# Tuning a nanobody against a winged helix-turn-helix domain

This site asks a binder to cover leucines, isoleucines and tyrosines while accommodating the charged and amide side chains scattered among them. Burying the first group generally pays, whereas burying the second carries a cost unless hydrogen bonds replace the lost water. The target is a winged helix-turn-helix domain-containing protein from *Faecalibacillus faecis*, possibly just one domain of it. All structures and binding effects here come from prediction, with no laboratory measurement behind them.

Target sequence: MNDRLNDRLNDRLNDRLNDRLNDRLNSSMKGILEQLYIDPGYSVTELSKLLGISRTTVSNSIKKLKNQGIIERVGNNKKGYWKIKR

Starting nanobody: EVQLQASGGGLVQAGGSLRLSCAASRSLYYLPYMGWYRQAPGKQRELVASITGRGRTNYPDSVKGRFAISRDNAENTVYLQMNSLKPEDTAVYYCNTKSFLYGDFWGQGTQVTVSS

A model of the two together, with the target as the first chain:
Amino acid sequence: MNDRLNDRLNDRLNDRLNDRLNDRLNSSMKGILEQLYIDPGYSVTELSKLLGISRTTVSNSIKKLKNQGIIERVGNNKKGYWKIKR
Amino acid sequence: EVQLQASGGGLVQAGGSLRLSCAASRSLYYLPYMGWYRQAPGKQRELVASITGRGRTNYPDSVKGRFAISRDNAENTVYLQMNSLKPEDTAVYYCNTKSFLYGDFWGQGTQVTVSS
Repeated sequence: MNDRLNDRLNDRLNDRLNDRLNDRLNSSMKGILEQLYIDPGYSVTELSKLLGISRTTVSNSIKKLKNQGIIERVGNNKKGYWKIKR
Repeated sequence: EVQLQASGGGLVQAGGSLRLSCAASRSLYYLPYMGWYRQAPGKQRELVASITGRGRTNYPDSVKGRFAISRDNAENTVYLQMNSLKPEDTAVYYCNTKSFLYGDFWGQGTQVTVSS
């Protein structure tokens, strides 16, 4: 059997999982997560400017994402990046 | 739900130019990725340009130097400037965006036809 059917089933399962995450996240957390998905190296300052929210809101939102196990820091604060955990 | 509207296609002579537009119906927090793809009859859909939120672009060798992607974040619109068009650029062009939470969204295609 080819991969096309399996890809569609996997997409539906991922969609249901992501819907549950979507329900648990506020808008700042969602915005941060979407940006880190594409570019995991954003700083707090960059995310603040990009999303139009305070640096404090970004930091708090990142802390919440970390504490919920949604992201983890890989490396240090200067050279690291955010990895999305599934 | 995000709706994407691609426009600007048409018929143009080889060597000519076209500018395609892709507008999103609503913001997914500053559209973190936009891509342009094309599909000619009997071929697989292929990436021709992409741009990230930071403005990093990517192009395959077949269009590098001739195509340029840009974005207007205030209007949630992405442009594809196509210069020095060749008959082999003839295809239906699609724009897309990627979302971790909601999956990928694709626009309706716009036909580009390049005559010799």

Numbering is sequential along each chain, with no antibody scheme. In the starting model, the nanobody's CDR3 lies against helical target residues from N18 to Y37. CDR1 meets the target around Q35 and I38, and CDR2 reaches its loop residues D39 and Y42. Each variant is built on and compared with the parent, the leading design at that point.

## 1. Y33N and L101Y

The Y33N and L101Y changes seem to hurt predicted binding badly. In the parent, Y33 of CDR1 rests on target I38, and L101 of CDR3 lies against target K30 and E34. The variant cannot be placed reliably, so neither the smaller amide nor the added phenol can be singled out.

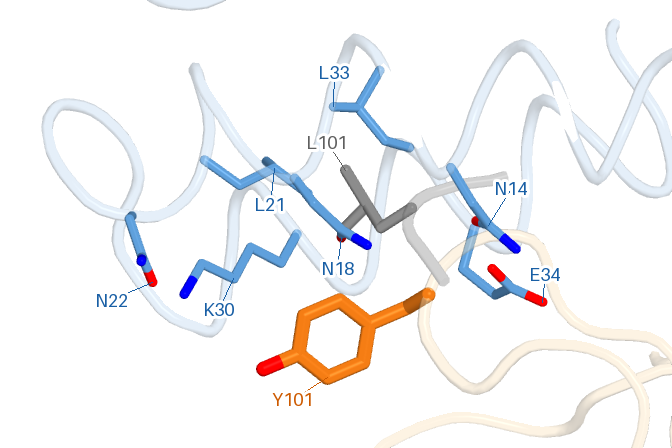
L101Y near target L21, K30 and E34, with the old side chain gray, the new one orange and target residues blue. These views use one predicted model apiece and draw its polar contacts as dashes; a bond that most other predictions lack is treated as absent in the text.

## 2. Y29F and F100L

Introducing Y29F and F100L is predicted to leave binding about the same, and the parent stays. Position 29 in CDR1 loses its hold on target S27, G31 and Q35. In CDR3, leucine keeps phenylalanine's contacts with target L33 and Y37 and its backbone hydrogen bond to E34, gaining L17 but losing I84 and the bond to N18. Another hydrophobe can apparently serve here.

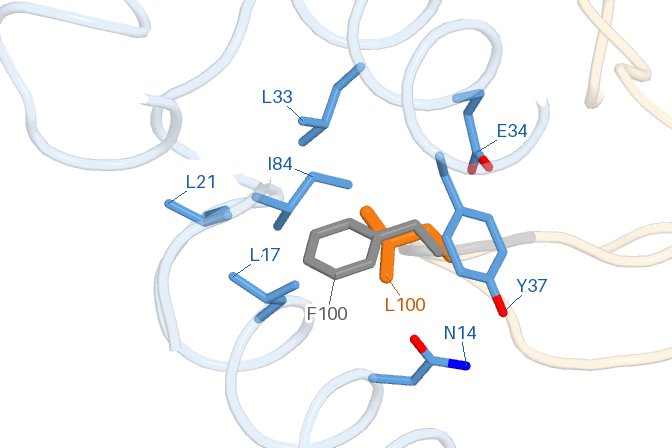
F100L among target L17, L33, Y37 and I84.

## 3. Y30A, Y33S and F100E

A first look at Y30A, Y33S and F100E suggests far weaker binding, with no dependable model of the complex. Y30 only grazes the target, but Y33 covers its I38 and F100 its L33, Y37 and I84. A carboxylate in that apolar patch, near target E34, is plausibly costly, though the substitutions are not separated.

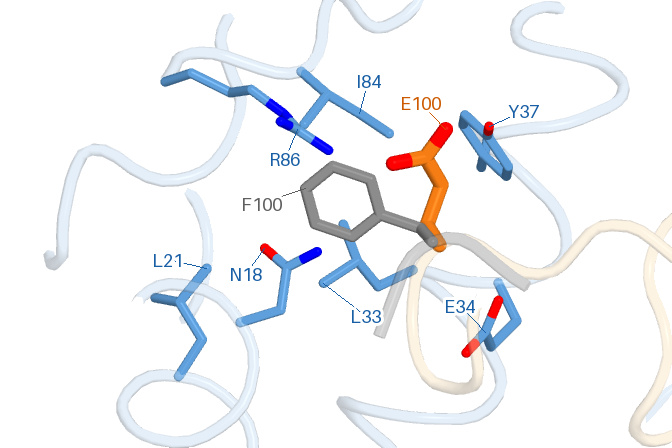
F100E laid onto the parent's pose, near target L33, E34 and Y37.

## 4. R56Y and F100W

With R56Y and F100W, the predicted complex weakens sharply and has no settled arrangement. Tyrosine cannot make the salt bridge from R56 in CDR2 to target D39, and tryptophan needs more room than F100. Either could be responsible.

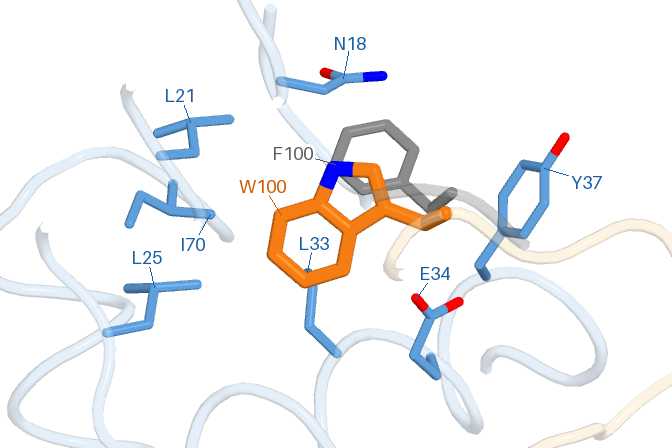
F100W laid onto the parent's pose, beside target L21, L33 and Y37.

## 5. Y29V and F100W

The Y29V, F100W variant, modelled with the target, is seemingly a much weaker binder. Valine removes the ring that meets target S27 and G31, and again no reliable placement emerges. R56 is intact this time, so suspicion moves toward the tryptophan.

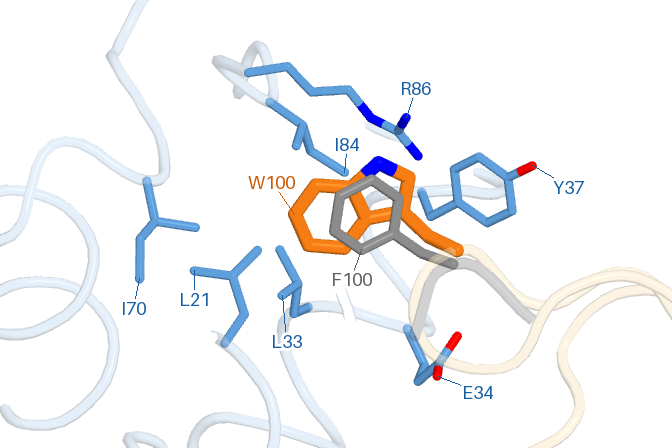
F100W laid onto the parent's pose, near target L33, Y37 and I84.

## 6. Y30W and R54L

The Y30W and R54L changes seem to make little difference to predicted binding, so neither is kept. In CDR2, R54 gives up salt bridges to target D39 and E46 and hydrogen bonds to G41 and Y42, and leucine instead lies against Y42, E46 and L50. W30 reaches target G31 and E34 and takes over Y29's backbone bond to Q35. The arginine's polar network looks replaceable, perhaps because exposed salt bridges gain little over solvation.

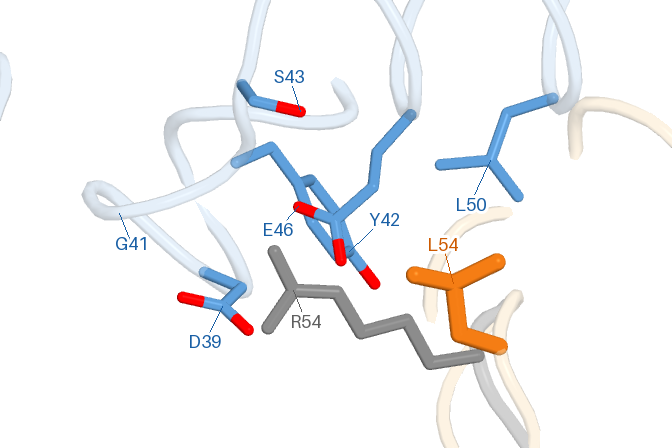
R54L beside target D39, Y42, E46 and L50.

## 7. Y29I, Y30I and F100W

Introducing Y29I, Y30I and F100W is expected to lower binding greatly. Branched aliphatic side chains replace the CDR1 rings near target G31 and Q35, while the ring facing target Y37 grows. Without a trustworthy structure, the recurring tryptophan remains only a suspect.

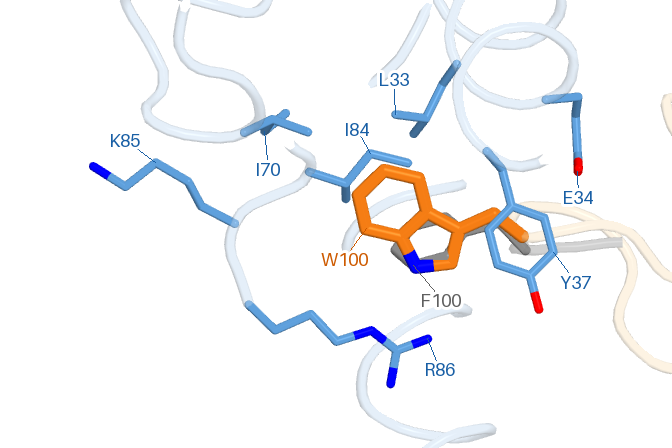
F100W laid onto the parent's pose, with target Y37, I70 and I84.

## 8. Y33L, F100K and L101R

For Y33L, F100K and L101R, the prediction is a steep loss of binding, with no convincing docking. The ring over target I38 goes, and both CDR3 hydrophobes become cations. Target E34 might offer a salt bridge, but lysine probably suits L33 and Y37 poorly, and arginine would neighbor target K30.

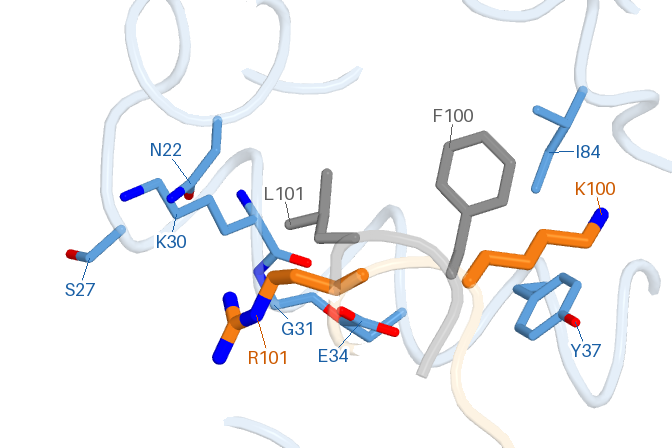
L101R and F100K laid onto the parent's pose, near target K30, E34 and Y37.

## 9. P32L and F100W

Owing to P32L and F100W together, the modelled complex weakens greatly and loses any well-defined orientation. P32 of CDR1 sits against target E34, Q35 and I38, so both substitutions add bulk where the chains already meet. Crowding is a reasonable guess.

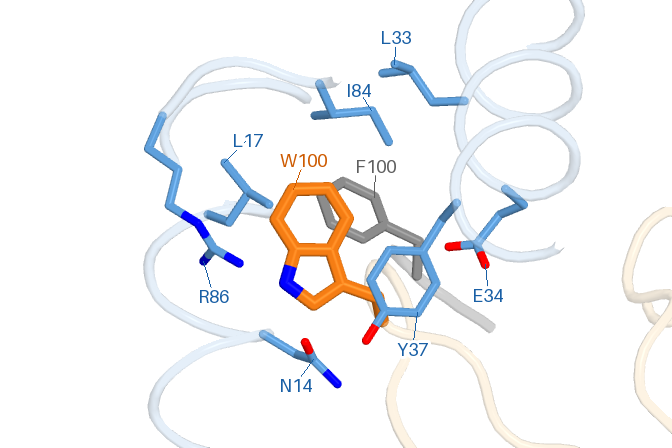
F100W near target L33, E34, Y37 and I84.

## 10. Y30R, R54L and L101F

The Y30R, R54L, L101F variant is predicted to bind more strongly and becomes the parent. Where L101 met target K30 and E34, phenylalanine also spreads over N18, L21, N22, L25 and L33, and its backbone bonds to N18 in place of E34. L54 sits as in variant 6, and R30 takes over Y29's backbone bond to target Q35. The broader burial of F101 is the likeliest source of the gain, although it is not isolated.

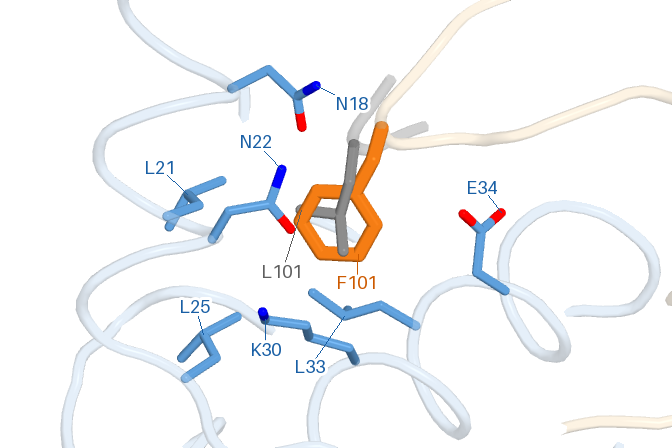
L101F among target L21, N22, L25, K30 and L33.

## 11. P32A and S99T

The P32A and S99T changes seem to help predicted binding, and both are carried forward. Alanine keeps target Q35 and I38 but releases E34, while threonine in CDR3 gives up serine's hydrogen bond to E34 and only brushes the target. Meanwhile F101 leaves target N18 and gains a backbone bond to E34, and Y29 hydrogen bonds to target S27. Since the substituted residues themselves touch less, the benefit may lie in how the loops settle.

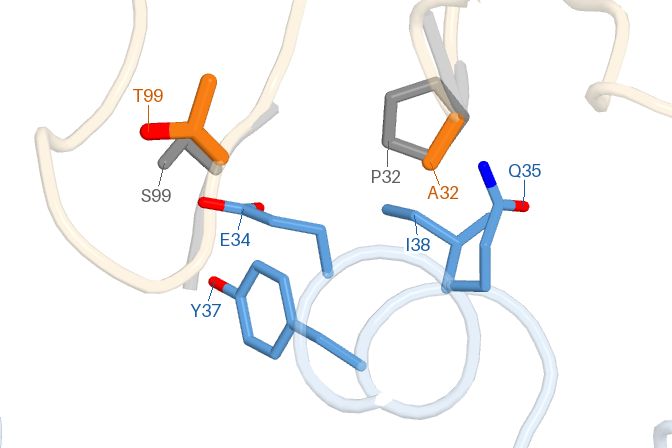
P32A and S99T beside target E34, Q35, Y37 and I38.

## 12. F101I and Y102S

Introducing F101I and Y102S is predicted to reduce binding drastically, leaving no credible pose. Isoleucine lacks the flat face that spans target L21, K30 and L33, and serine is probably too short for the hydrogen bond Y102 makes to target N22. Both losses may contribute.

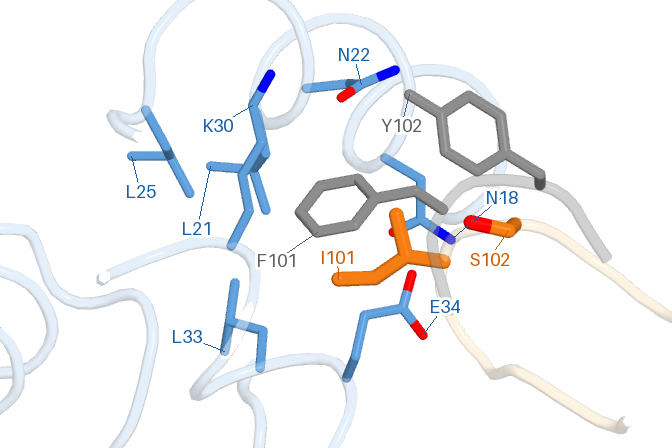
F101I and Y102S laid onto the parent's pose, near target L21, N22 and K30.

## 13. A32N and L54V

With A32N and L54V, binding looks far weaker in the model. Asparagine loses target Q35 and scarcely meets I38, while valine keeps Y42 and L50 but no longer reaches E46. Binder Y29 also lets go of target S27, though binder L31 gains target L50. A polar amide beside I38 may displace CDR1, but valine could share the blame.

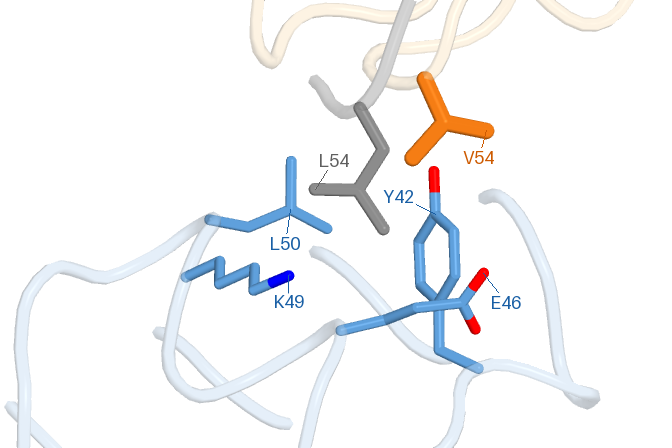
L54V facing target Y42, E46, K49 and L50.

## 14. Y29M, Y33I and F100L

Under Y29M, Y33I and F100L, the predicted complex weakens markedly and the nanobody shifts. M29 loses target S27, I33 still meets I38, and L100 keeps L33, E34 and Y37 but loses N18, L21 and I84. Hydrogen bonds to target Q35 and N22 vanish, and a new salt bridge from R56 to target E46 does not compensate. Variant 2 tolerated F100L, so the accompanying substitutions or the changed parent probably matter.

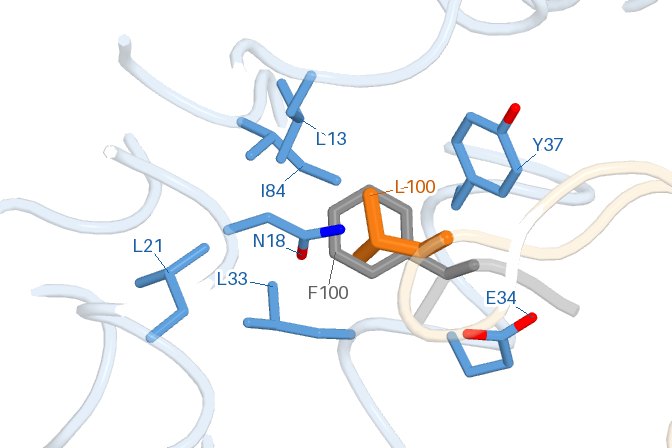
F100L near target L21, L33, Y37 and I84.

## 15. Y29K and T52I

The Y29K, T52I variant is modelled as a stronger binder and becomes the parent. Lysine abandons tyrosine's contacts with target S27 and L51, and R30 loses its bond to Q35. In CDR2, isoleucine meets target I38 as threonine did, G53 gains a backbone bond to target Y42, and L54 moves from Y42 and E46 toward K49. A more apolar partner for I38 and a reseated CDR2 may explain the gain, though lysine's share is unknown.

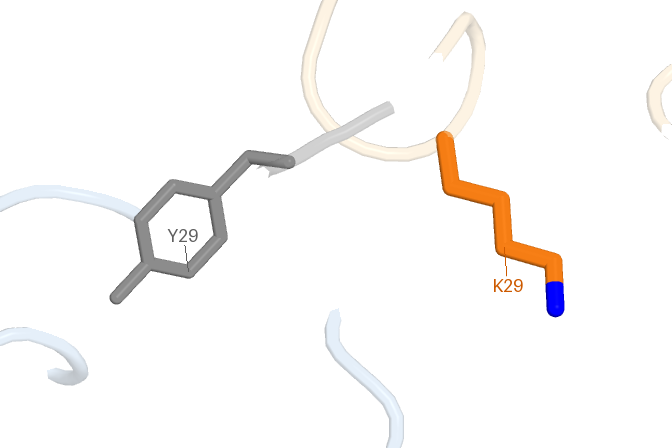
Y29K, with the old binder laid onto the new pose and no target residue close enough to draw.

## 16. A32P and F101L

The A32P and F101L changes seem to hurt predicted binding. Both restore starting residues. Proline regains target E34, while leucine keeps L21, K30 and E34 and adds a backbone bond to N18, but loses N22 and L33. Reduced coverage at 101 plausibly outweighs the additions, though proline may also cost something.

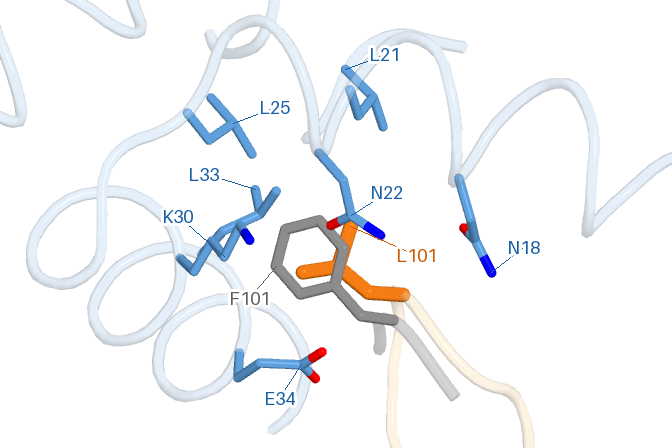
F101L among target L21, N22, K30 and L33.

## 17. T99G and F101L

Introducing T99G and F101L is expected to lower binding. Glycine, like threonine, only skims target E34 and Y37, though it may loosen CDR3. Leucine again loses target N22 and L33, and Y102 trades its hydrogen bond to N22 for contact with E34. The repeated pattern supports a need for the ring at 101.

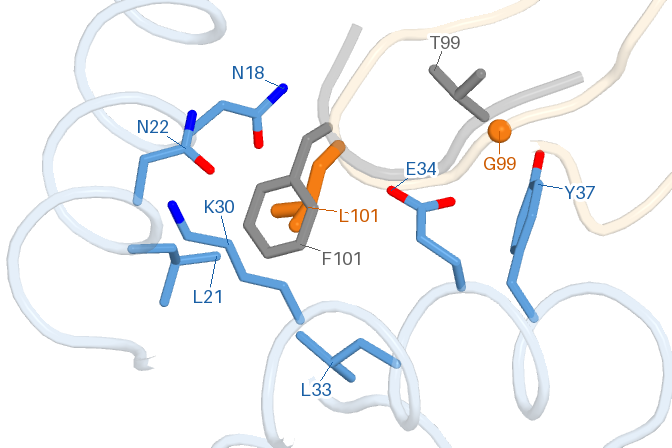
F101L and T99G near target N22, L33, E34 and Y37.

## 18. F100H, F101H and Y102E

For F100H, F101H and Y102E, predicted binding falls severely, and no reliable complex forms. Histidine keeps a ring but is smaller and more polar than phenylalanine, probably a poor match for target L21 and L33. Glutamate also replaces the tyrosine that bonds to target N22.

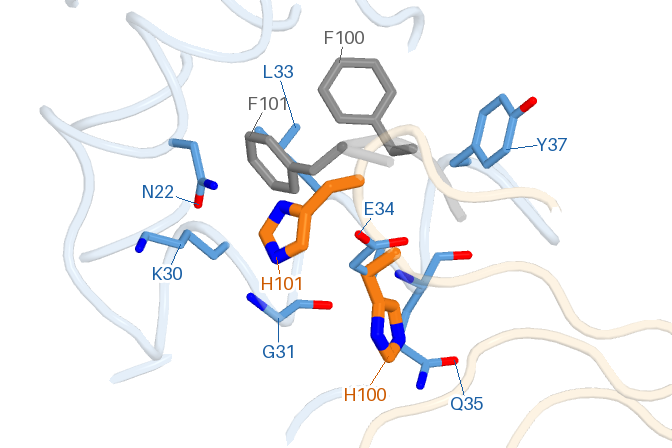
F101H and F100H laid onto the parent's pose, near target K30, L33, E34 and Y37.

## 19. T99S and F100W

Owing to T99S and F100W, the modelled complex weakens. Serine recovers its hydrogen bond to target E34, and tryptophan does fit here, against target L21, L33, Y37 and I84. However, F101 loses its backbone bond to E34. The larger ring may disturb its neighbor, though this variant also undoes a substitution from variant 11.

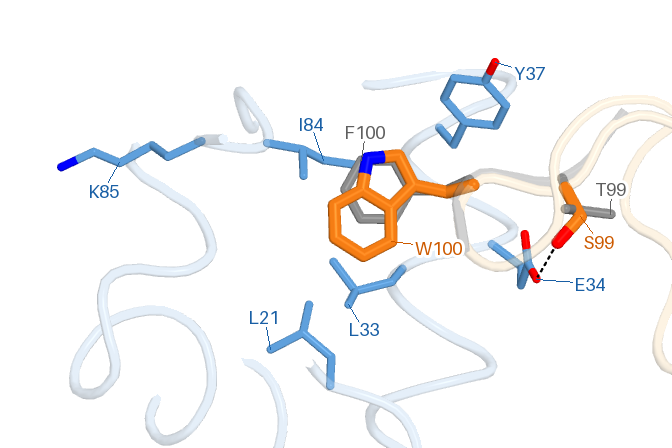
F100W and T99S near target L33, E34 and Y37, with the old binder laid onto the new pose.

## The resulting design

Variant 15 is the best overall, carrying Y29K, Y30R, P32A, T52I, R54L, S99T and L101F. Its interface is modelled with confidence, and its predicted binding is far better than that of the starting nanobody.

Final sequence: EVQLQASGGGLVQAGGSLRLSCAASRSLKRLAYMGWYRQAPGKQRELVASIIGLGRTNYPDSVKGRFAISRDNAENTVYLQMNSLKPEDTAVYYCNTKTFFYGDFWGQGTQVTVSS

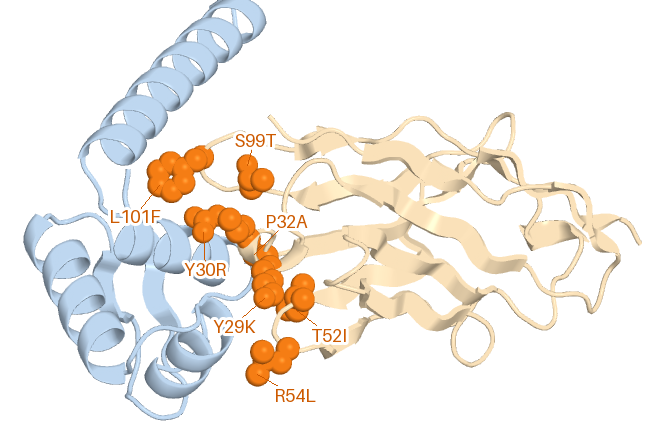
The final complex, with the target pale blue, the binder pale orange and side chains that differ from the start as orange spheres.

## What this target wants

The predictions favor phenylalanines at binder positions 100 and 101, covering target L21, L33, Y37, I84 and the stem of K30, while their backbone hydrogen bonds to E34. Beside them, Y102 supplies a hydrogen bond to target N22.

Around target I38, they favor a small alanine at 32, tyrosine at 33 and isoleucine at 52. In CDR2, the preferred arrangement has L54 against target K49 and L50, the G53 backbone bonded to Y42, and R56 paired with D39. Position 29 need not touch the target.

The models argue against charged or polar side chains at 100 and 101, tryptophan at 100, smaller aliphatic residues at 101, larger residues at 32, and replacing Y33. Every substitution came with others, so these preferences are inferences, firmest where a pattern recurs across variants.